Student: The target is the C-type lysozyme inhibitor domain-containing protein from Thiolapillus brandeum.

Target sequence: MIRKGLPILALAALMGGCSAMPPARQIHYRCDNDYPLRVELDGQQARIHLHDRTLVLPRRPDMKGERYVSDDRQQLFLRKGDQAVLAVSAGHGILRCTEVP

Starting nanobody, numbered sequentially: QVQLVESGGGLVQAGGSLRLSCAVSGRTSSIFDVGWFRQAPGKEREFVAGILWSEGFPYVADSAKGRFTISRDNAKNSVYLQMDSLKPEDTALYYCAAGTSWRGGNGYSPSSYDYWGQGTQVTVSS

The two are predicted to dock like this:
């Protein structure tokens, strides 16, 4: 008699409710070399839409400005007024961006 | 209003290492980023590496990726360029420069930087 364990490990008994998501604020930027960015902010993270992928950067506590930094610190998005900076990967440089309508 | 003084240049054999220092003084609270540039004889000044002043976030040109590391010592208001695996092609006058604004444009251009040091020579022999 072979006894198989019952590894119901991934029992998503967390059918806990869909939490109400705060509305994301959408912002459009024009960056260096006229590179367009579309960014969605929800108070917890920034979703940054590039032409070939989307970055999701968590907000980080800081003494000034809005800071969004990946866990490995290879990606960073900063905001101040209508200005922003995006660093997509350390060693590739930064984009300096200005908000557009 | 911002002064920058480079040090740490010298003569080194290929494959060797050097650490350049940039001492930053004056109105350092106005600084957005600090960059290292280099100029070989007969060539244009080219970007090597930069660091966001407040964030300490580094960025490095493709030609230096994997060999050069930029860092900042907040306690000393200093920026360092660690250069490893040096090649004769790295021979140049190395400058540090400080930018003070969040202007859009070409963030790697020397024109984006408002204050410059006098440079430190790096010579890599075969």
């Amino acid at each position: 008699m072979i006894r198989k364990g019952l590894p119901i490990l991934a029992l998503a008994a967390l059918m806990g409710g869909c939490s109400a998501m705060p509305p994301a604020r959408q912002i459009h930027y024009r960056c260096d070399n006229d590179y367009p960015l579309r960014v969605e902010l929800d108070g917890q993270q920034a979703r940054i839409h590039l032409h070939d992928r989307t970055l999701v950067l968590p907000r980080r506590p800081d003494m000034k400005g809005e800071r969004y930094v990946s866990d490995d610190r290879q990606q960073l998005f900063l905001r101040k007024g209508d200005q922003a900076v995006l660093a997509v990967s350390a060693g590739h440089g930064i984009l300096r961006c200005t908000e557009v309508p | 209003q911002v002064q920058l003084v480079e040090s740490g240049g010298g003569l080194v054999q290929a494959g060797g290492s050097l650490r350049l220092s940039c001492a930053v003084s004056g109105r350092t609270s106005s600084i957005f980023d600090v960059g290292w540039f280099r100029q070989a004889p007969g060539k244009e000044r080219e970007f090597v590496a930069g660091i966001l002043w407040s964030e300490g976030f580094p960025y490095v040109a493709d030609s230096a990726k994997g060999r050069f590391t930029i860092s900042r010592d907040n306690a000393k208001n200093s920026v360092y360029l660690q250069m490893d695996s040096l090649k004769p092609e790295d021979t140049a006058l190395y400058y540090c420069a400080a930018g003070t604004s969040w202007r859009g444009g070409n963030g790697y251009s020397p024109s984006s930087y408002d204050y410059w040091g006098q440079g430190t020579q790096v010579t890599v022999s075969s």

Tutor: All structures and binding outcomes here are computed, not measured.

Student: What happens with Glu55→Thr, Trp102→Asp and Gly104→Glu?

Tutor: Predicted binding is greatly reduced, and the variant has no reliable pose. In the reference, the starting design, Glu55 in CDR2 forms a salt bridge with target Arg67, and Trp102 in CDR3 covers target Leu78, Val85 and the strand residues between them. Removing that charge and ring could both be costly, but their effects cannot be separated.

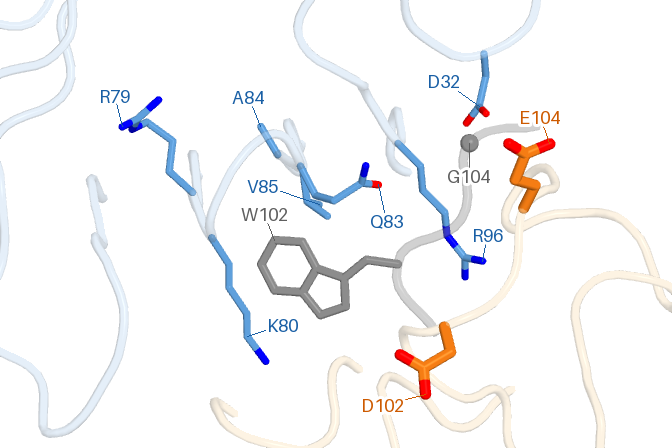
Trp102→Asp and Gly104→Glu, overlaid on the earlier pose near target Asp32, Lys80, Val85 and Arg96, with old side chains gray, new ones orange and target residues blue. Dashes in these pictures mark polar contacts in a single prediction; only those that persist from model to model count as bonds in the text.

Student: And Ser54→Phe alone?

Tutor: It is expected to hurt. Ser54 in CDR2 has no lasting target contact, and phenylalanine leaves the placement uncertain, so the contacts offer no explanation.

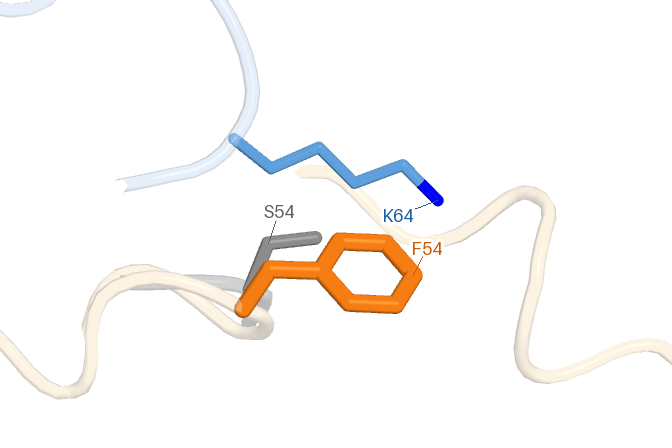
Ser54→Phe with target Lys64.

Student: How about Phe32→Tyr, Tyr59→His and Arg103→Tyr?

Tutor: That variant is predicted to bind much worse, with no dependable pose. In the reference, Phe32 in CDR1 rests on target Val85, Tyr59 in CDR2 lies against target Gly93 and Ile94, and Arg103 is peripheral. More polar rings might suit those nonpolar contacts poorly.

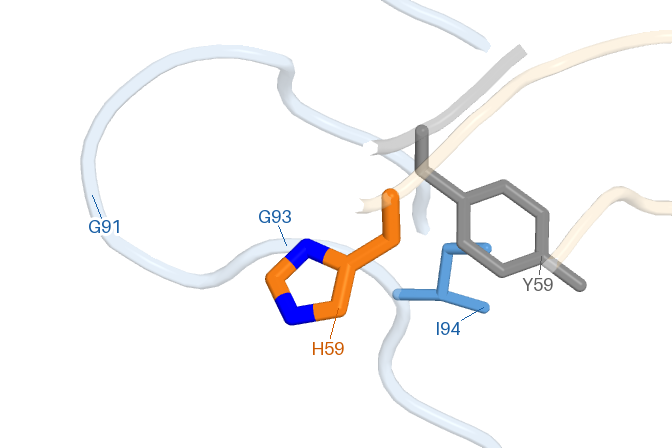
Tyr59→His with target Gly91, Gly93 and Ile94.

Student: Tyr59→Gln, Ser101→Ala and Arg103→Trp?

Tutor: Again, predicted binding falls sharply and no clear arrangement emerges. Ser101 and Arg103 only graze target Arg96, so losing the ring against target Ile94 is a plausible cause, though it is not isolated.

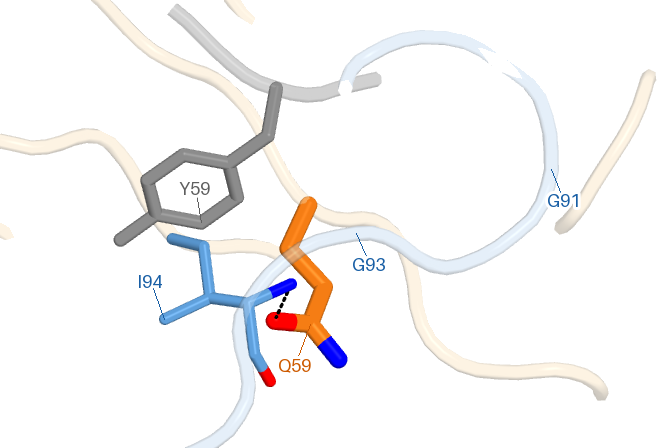
Tyr59→Gln with target Gly91, Gly93 and Ile94.

Student: What about Tyr59→Pro, Gly104→Ala and Tyr108→Phe?

Tutor: This is expected to be a far weaker binder, its position unresolved. Proline removes the aromatic ring and constrains the backbone, while phenylalanine lacks the hydroxyl for Tyr108's hydrogen bond to the backbone of target Ile94. Gly104 makes only glancing contacts in the reference.

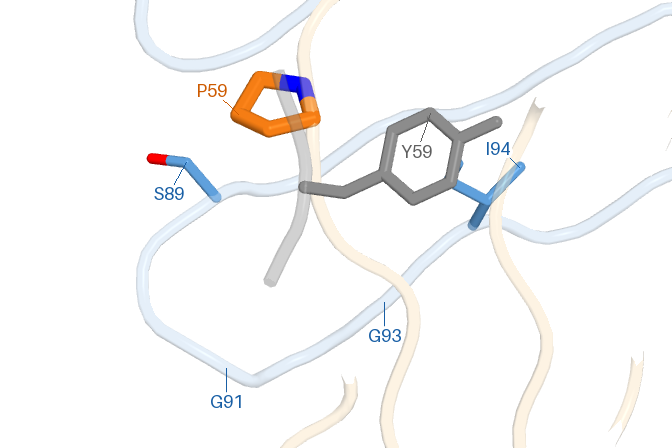
Tyr59→Pro with target Ser89, Gly91, Gly93 and Ile94.

Student: And Tyr108→Val by itself?

Tutor: Predicted binding is essentially unchanged. Valine gives up that hydrogen bond and only brushes target Ile94 and Arg96, while Trp102 loses contact with target Arg79. The bond appears dispensable here, but without a gain the reference stays.

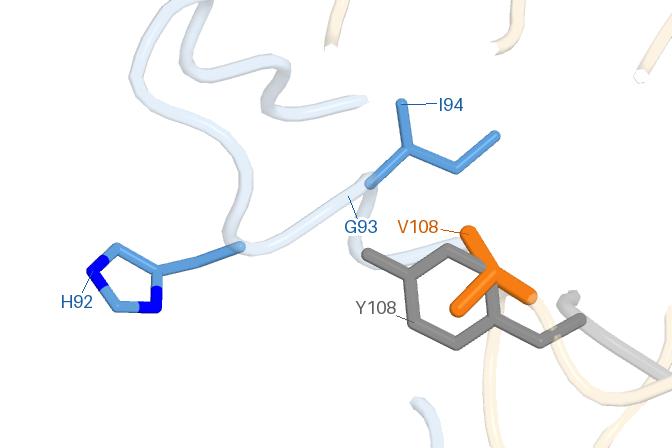
Tyr108→Val with target His92, Gly93 and Ile94.

Student: Asp33→Trp, Phe57→Tyr and Tyr59→Arg?

Tutor: Together they are expected to hurt badly, and the complex is poorly defined. The reference's Asp33 pairs with target Arg96, and Phe57 sits against target Gln74, Gln75, Leu76 and Ala87. The variant removes the salt bridge and brings a hydroxyl and a charge to partly nonpolar surfaces, any of which could matter.

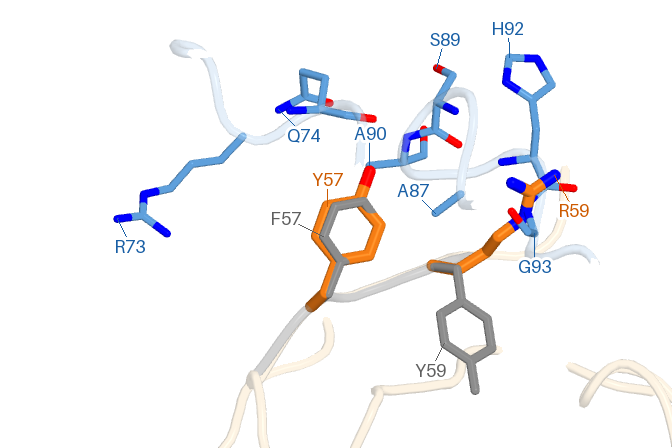
Phe57→Tyr and Tyr59→Arg, overlaid on the earlier pose near target Arg73, Gln74, Ala87 and Gly93.

Student: What of Leu52→Phe, Tyr59→Phe and Tyr108→Asn?

Tutor: The variant is predicted to bind worse and cannot be placed reliably. Leu52 in CDR2 lightly touches target Leu76, Leu78 and Ile94, where a ring might crowd it. Keeping position 59 aromatic does not protect this combination.

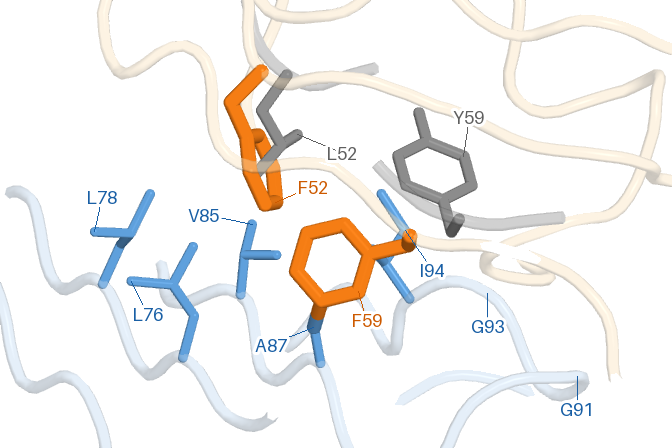
Leu52→Phe and Tyr59→Phe with target Leu76, Leu78, Val85 and Ile94.

Student: Glu55→Tyr, Gly104→Ser and Gly107→Arg?

Tutor: Predicted binding is strongly reduced, with no trustworthy pose. Tyrosine cannot keep the salt bridge to target Arg67. Gly107 in CDR3 lies near target Asp32 and Arg96, so arginine there might also bring crowding or repulsion.

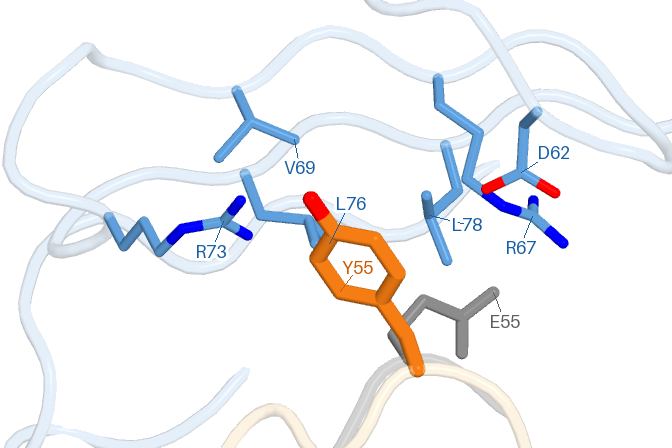
Glu55→Tyr, overlaid on the earlier pose near target Arg67, Leu76 and Leu78.

Student: And just Gly107→Met?

Tutor: A weaker binder is expected. Glycine's faint contacts give way to an uncertain placement, perhaps because there is little room for a long side chain.

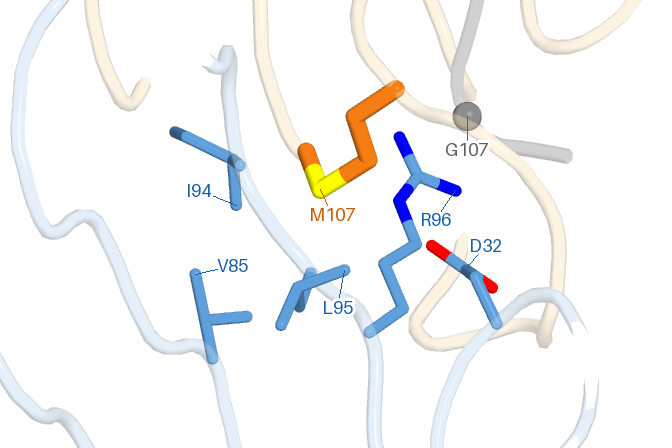
Gly107→Met with target Asp32, Ile94 and Arg96.

Student: What does Trp102→Ile do?

Tutor: Predicted binding is reduced, and the pose becomes doubtful. Tryptophan spans target Leu78, Arg79, Lys80, Gln83, Ala84 and Val85. Isoleucine is also hydrophobic, so the loss suggests that the broad, flat ring matters.

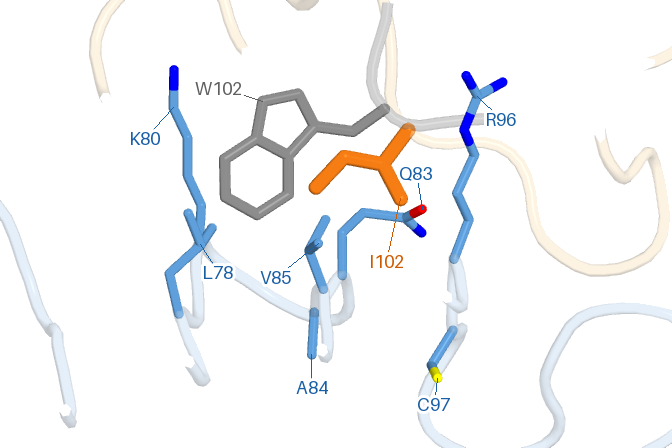
Trp102→Ile with target Leu78, Lys80, Gln83 and Val85.

Student: Ser54→Arg, Gly99→Ala and Gly107→Ala?

Tutor: Predicted binding is improved, and this becomes the reference. Ala107 now nestles against target Ile94 and Arg96, Ala99 grazes Arg96, and Arg54 reaches target Lys64 despite their like charges. The binder's Leu52 gains target Leu76 and Val85, and its Phe32 gains target Lys80, although some contacts go, including Gly105's hydrogen bond to target Asp32. The methyl groups may fill small gaps and stiffen CDR3, but the credit belongs to the set.

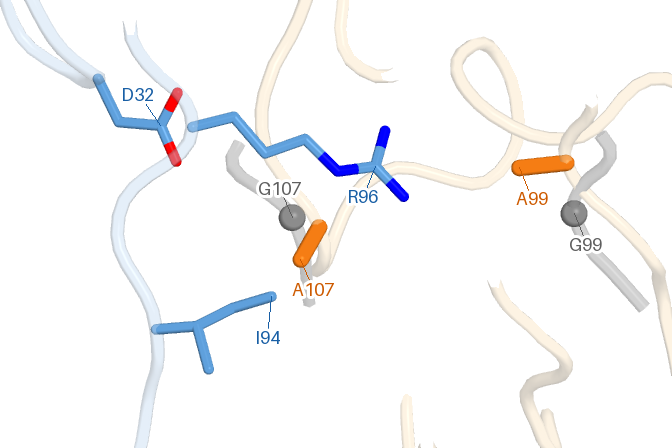
Gly107→Ala and Gly99→Ala with target Asp32, Ile94 and Arg96.

Student: From there, Leu52→Ser, Tyr59→His and Gly105→Phe?

Tutor: Predicted binding is about the same, but in a different pose. Ser52 trades target Leu76 and Val85 for His92 and a backbone hydrogen bond with Gly91. His59 meets target Ala90 instead of Ile94. Phe105, replacing a glycine that skims target Asp32, lies against target Leu50, Arg53, Leu55, Gln75 and Val88. New contacts may offset lost ones, and the reference stays.

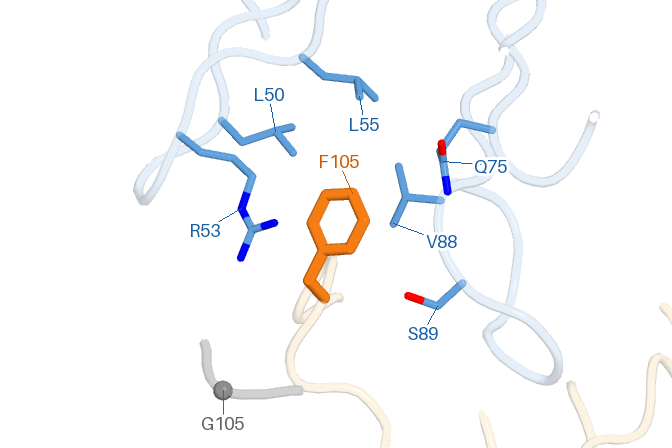
Gly105→Phe, with the old binder overlaid on the new pose, near target Leu50, Arg53, Leu55, Gln75 and Val88.

Student: Phe32→Leu, Asp33→Leu and Gly104→Ala?

Tutor: This variant is predicted to bind better and takes over as the reference. Leu32 contacts target Val85 and Arg96, where phenylalanine met Lys80. Leu33 gives up the salt bridge to target Arg96, so that pairing is evidently not essential. Position 104, previously without a steady partner, reaches target Cys31. In CDR2, Leu52 shifts from target Leu76 to Ile94, Phe57 swaps target Ala90 for Val88, and Pro58 loses a backbone bond to target Gly91. Better nonpolar fit may explain the gain, though no substitution is isolated.

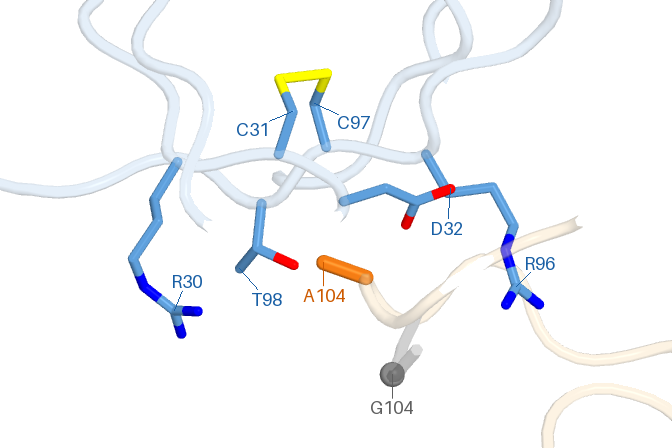
Gly104→Ala, with the old binder overlaid on the new pose, near target Cys31, Asp32, Arg96 and Cys97.

Student: What about Tyr59→Leu alone?

Tutor: It is expected to hurt severely, leaving no settled pose. Tyr59 lies against target Ile94 in the reference, and a branched hydrophobic side chain apparently cannot replace it. That fits the earlier losses involving this position, since histidine breaks even only in another pose.

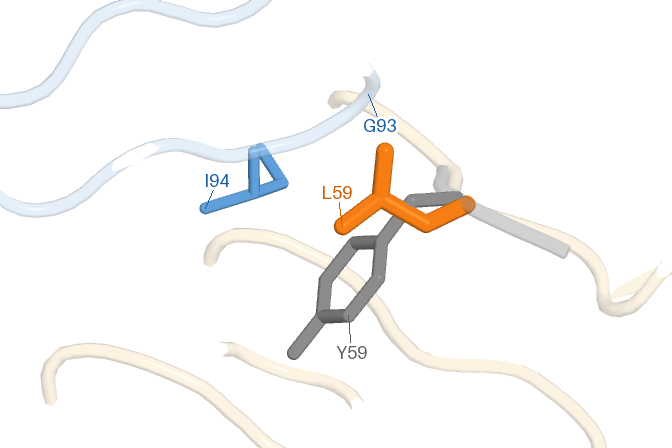
Tyr59→Leu, overlaid on the earlier pose near target Gly93 and Ile94.

Student: And Tyr113→Phe?

Tutor: A much stronger binder is expected, making this the reference. Neither side chain has a steady target contact at this CDR3 position, so direct contacts do not explain it. Elsewhere, Tyr59 regains target Gly93, Trp102 regains target Arg79, and Ala104 adds target Cys97. Removing the hydroxyl may change how the loop settles.

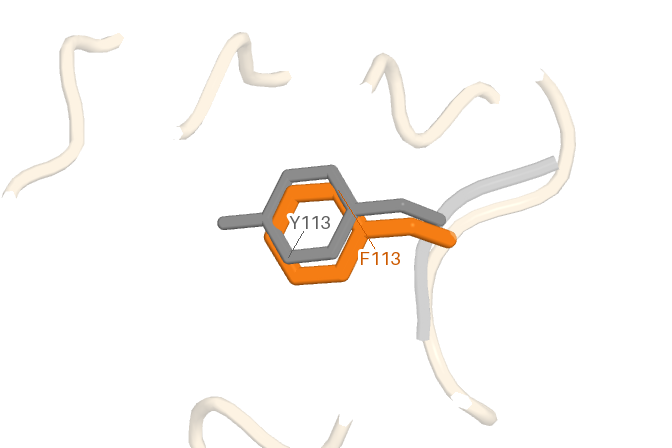
Tyr113→Phe, with no target residue near enough to draw.

Student: Which design is best overall?

Tutor: That last variant, predicted to bind far better than the start, with a confidently modelled interface. It carries Phe32→Leu, Asp33→Leu, Ser54→Arg, Gly99→Ala, Gly104→Ala, Gly107→Ala and Tyr113→Phe.

Its sequence: QVQLVESGGGLVQAGGSLRLSCAVSGRTSSILLVGWFRQAPGKEREFVAGILWREGFPYVADSAKGRFTISRDNAKNSVYLQMDSLKPEDTALYYCAAATSWRAGNAYSPSSFDYWGQGTQVTVSS

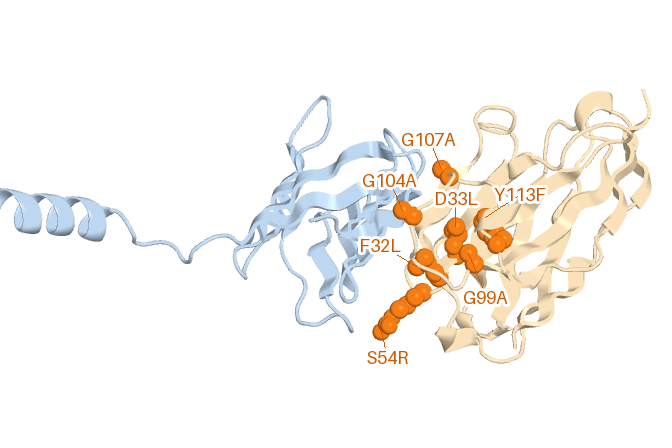
The final complex, with the target pale blue, the binder pale orange and side chains that differ from the start as orange spheres.

Student: So what does this target want from a binder?

Tutor: The predictions favor aromatic side chains across its strands: Trp102 over target Leu78 to Val85, Tyr59 against target Gly93 and Ile94, and Phe57 by target Leu76 and Ala87. Single substitutions support the first two. Leu32 and Leu52 add nonpolar contact at target Val85, and Glu55 supplies an acid for target Arg67.

In CDR3 they favor small residues at 104, 105 and 107, whose backbone hydrogen-bonds to target Thr98, Asp32 and Asn33, along with phenylalanine at 113, away from the interface. Target Arg96 takes hydrogen bonds from Ser112 and the backbone of Arg103, and seems not to need an acidic partner.

They argue against aliphatic replacements for Tyr59 or Trp102, a long side chain at 107, and phenylalanine at 54. Arg54 is carried along, but it sits near the like charges of target Lys64 and Arg67, and its own benefit is unknown.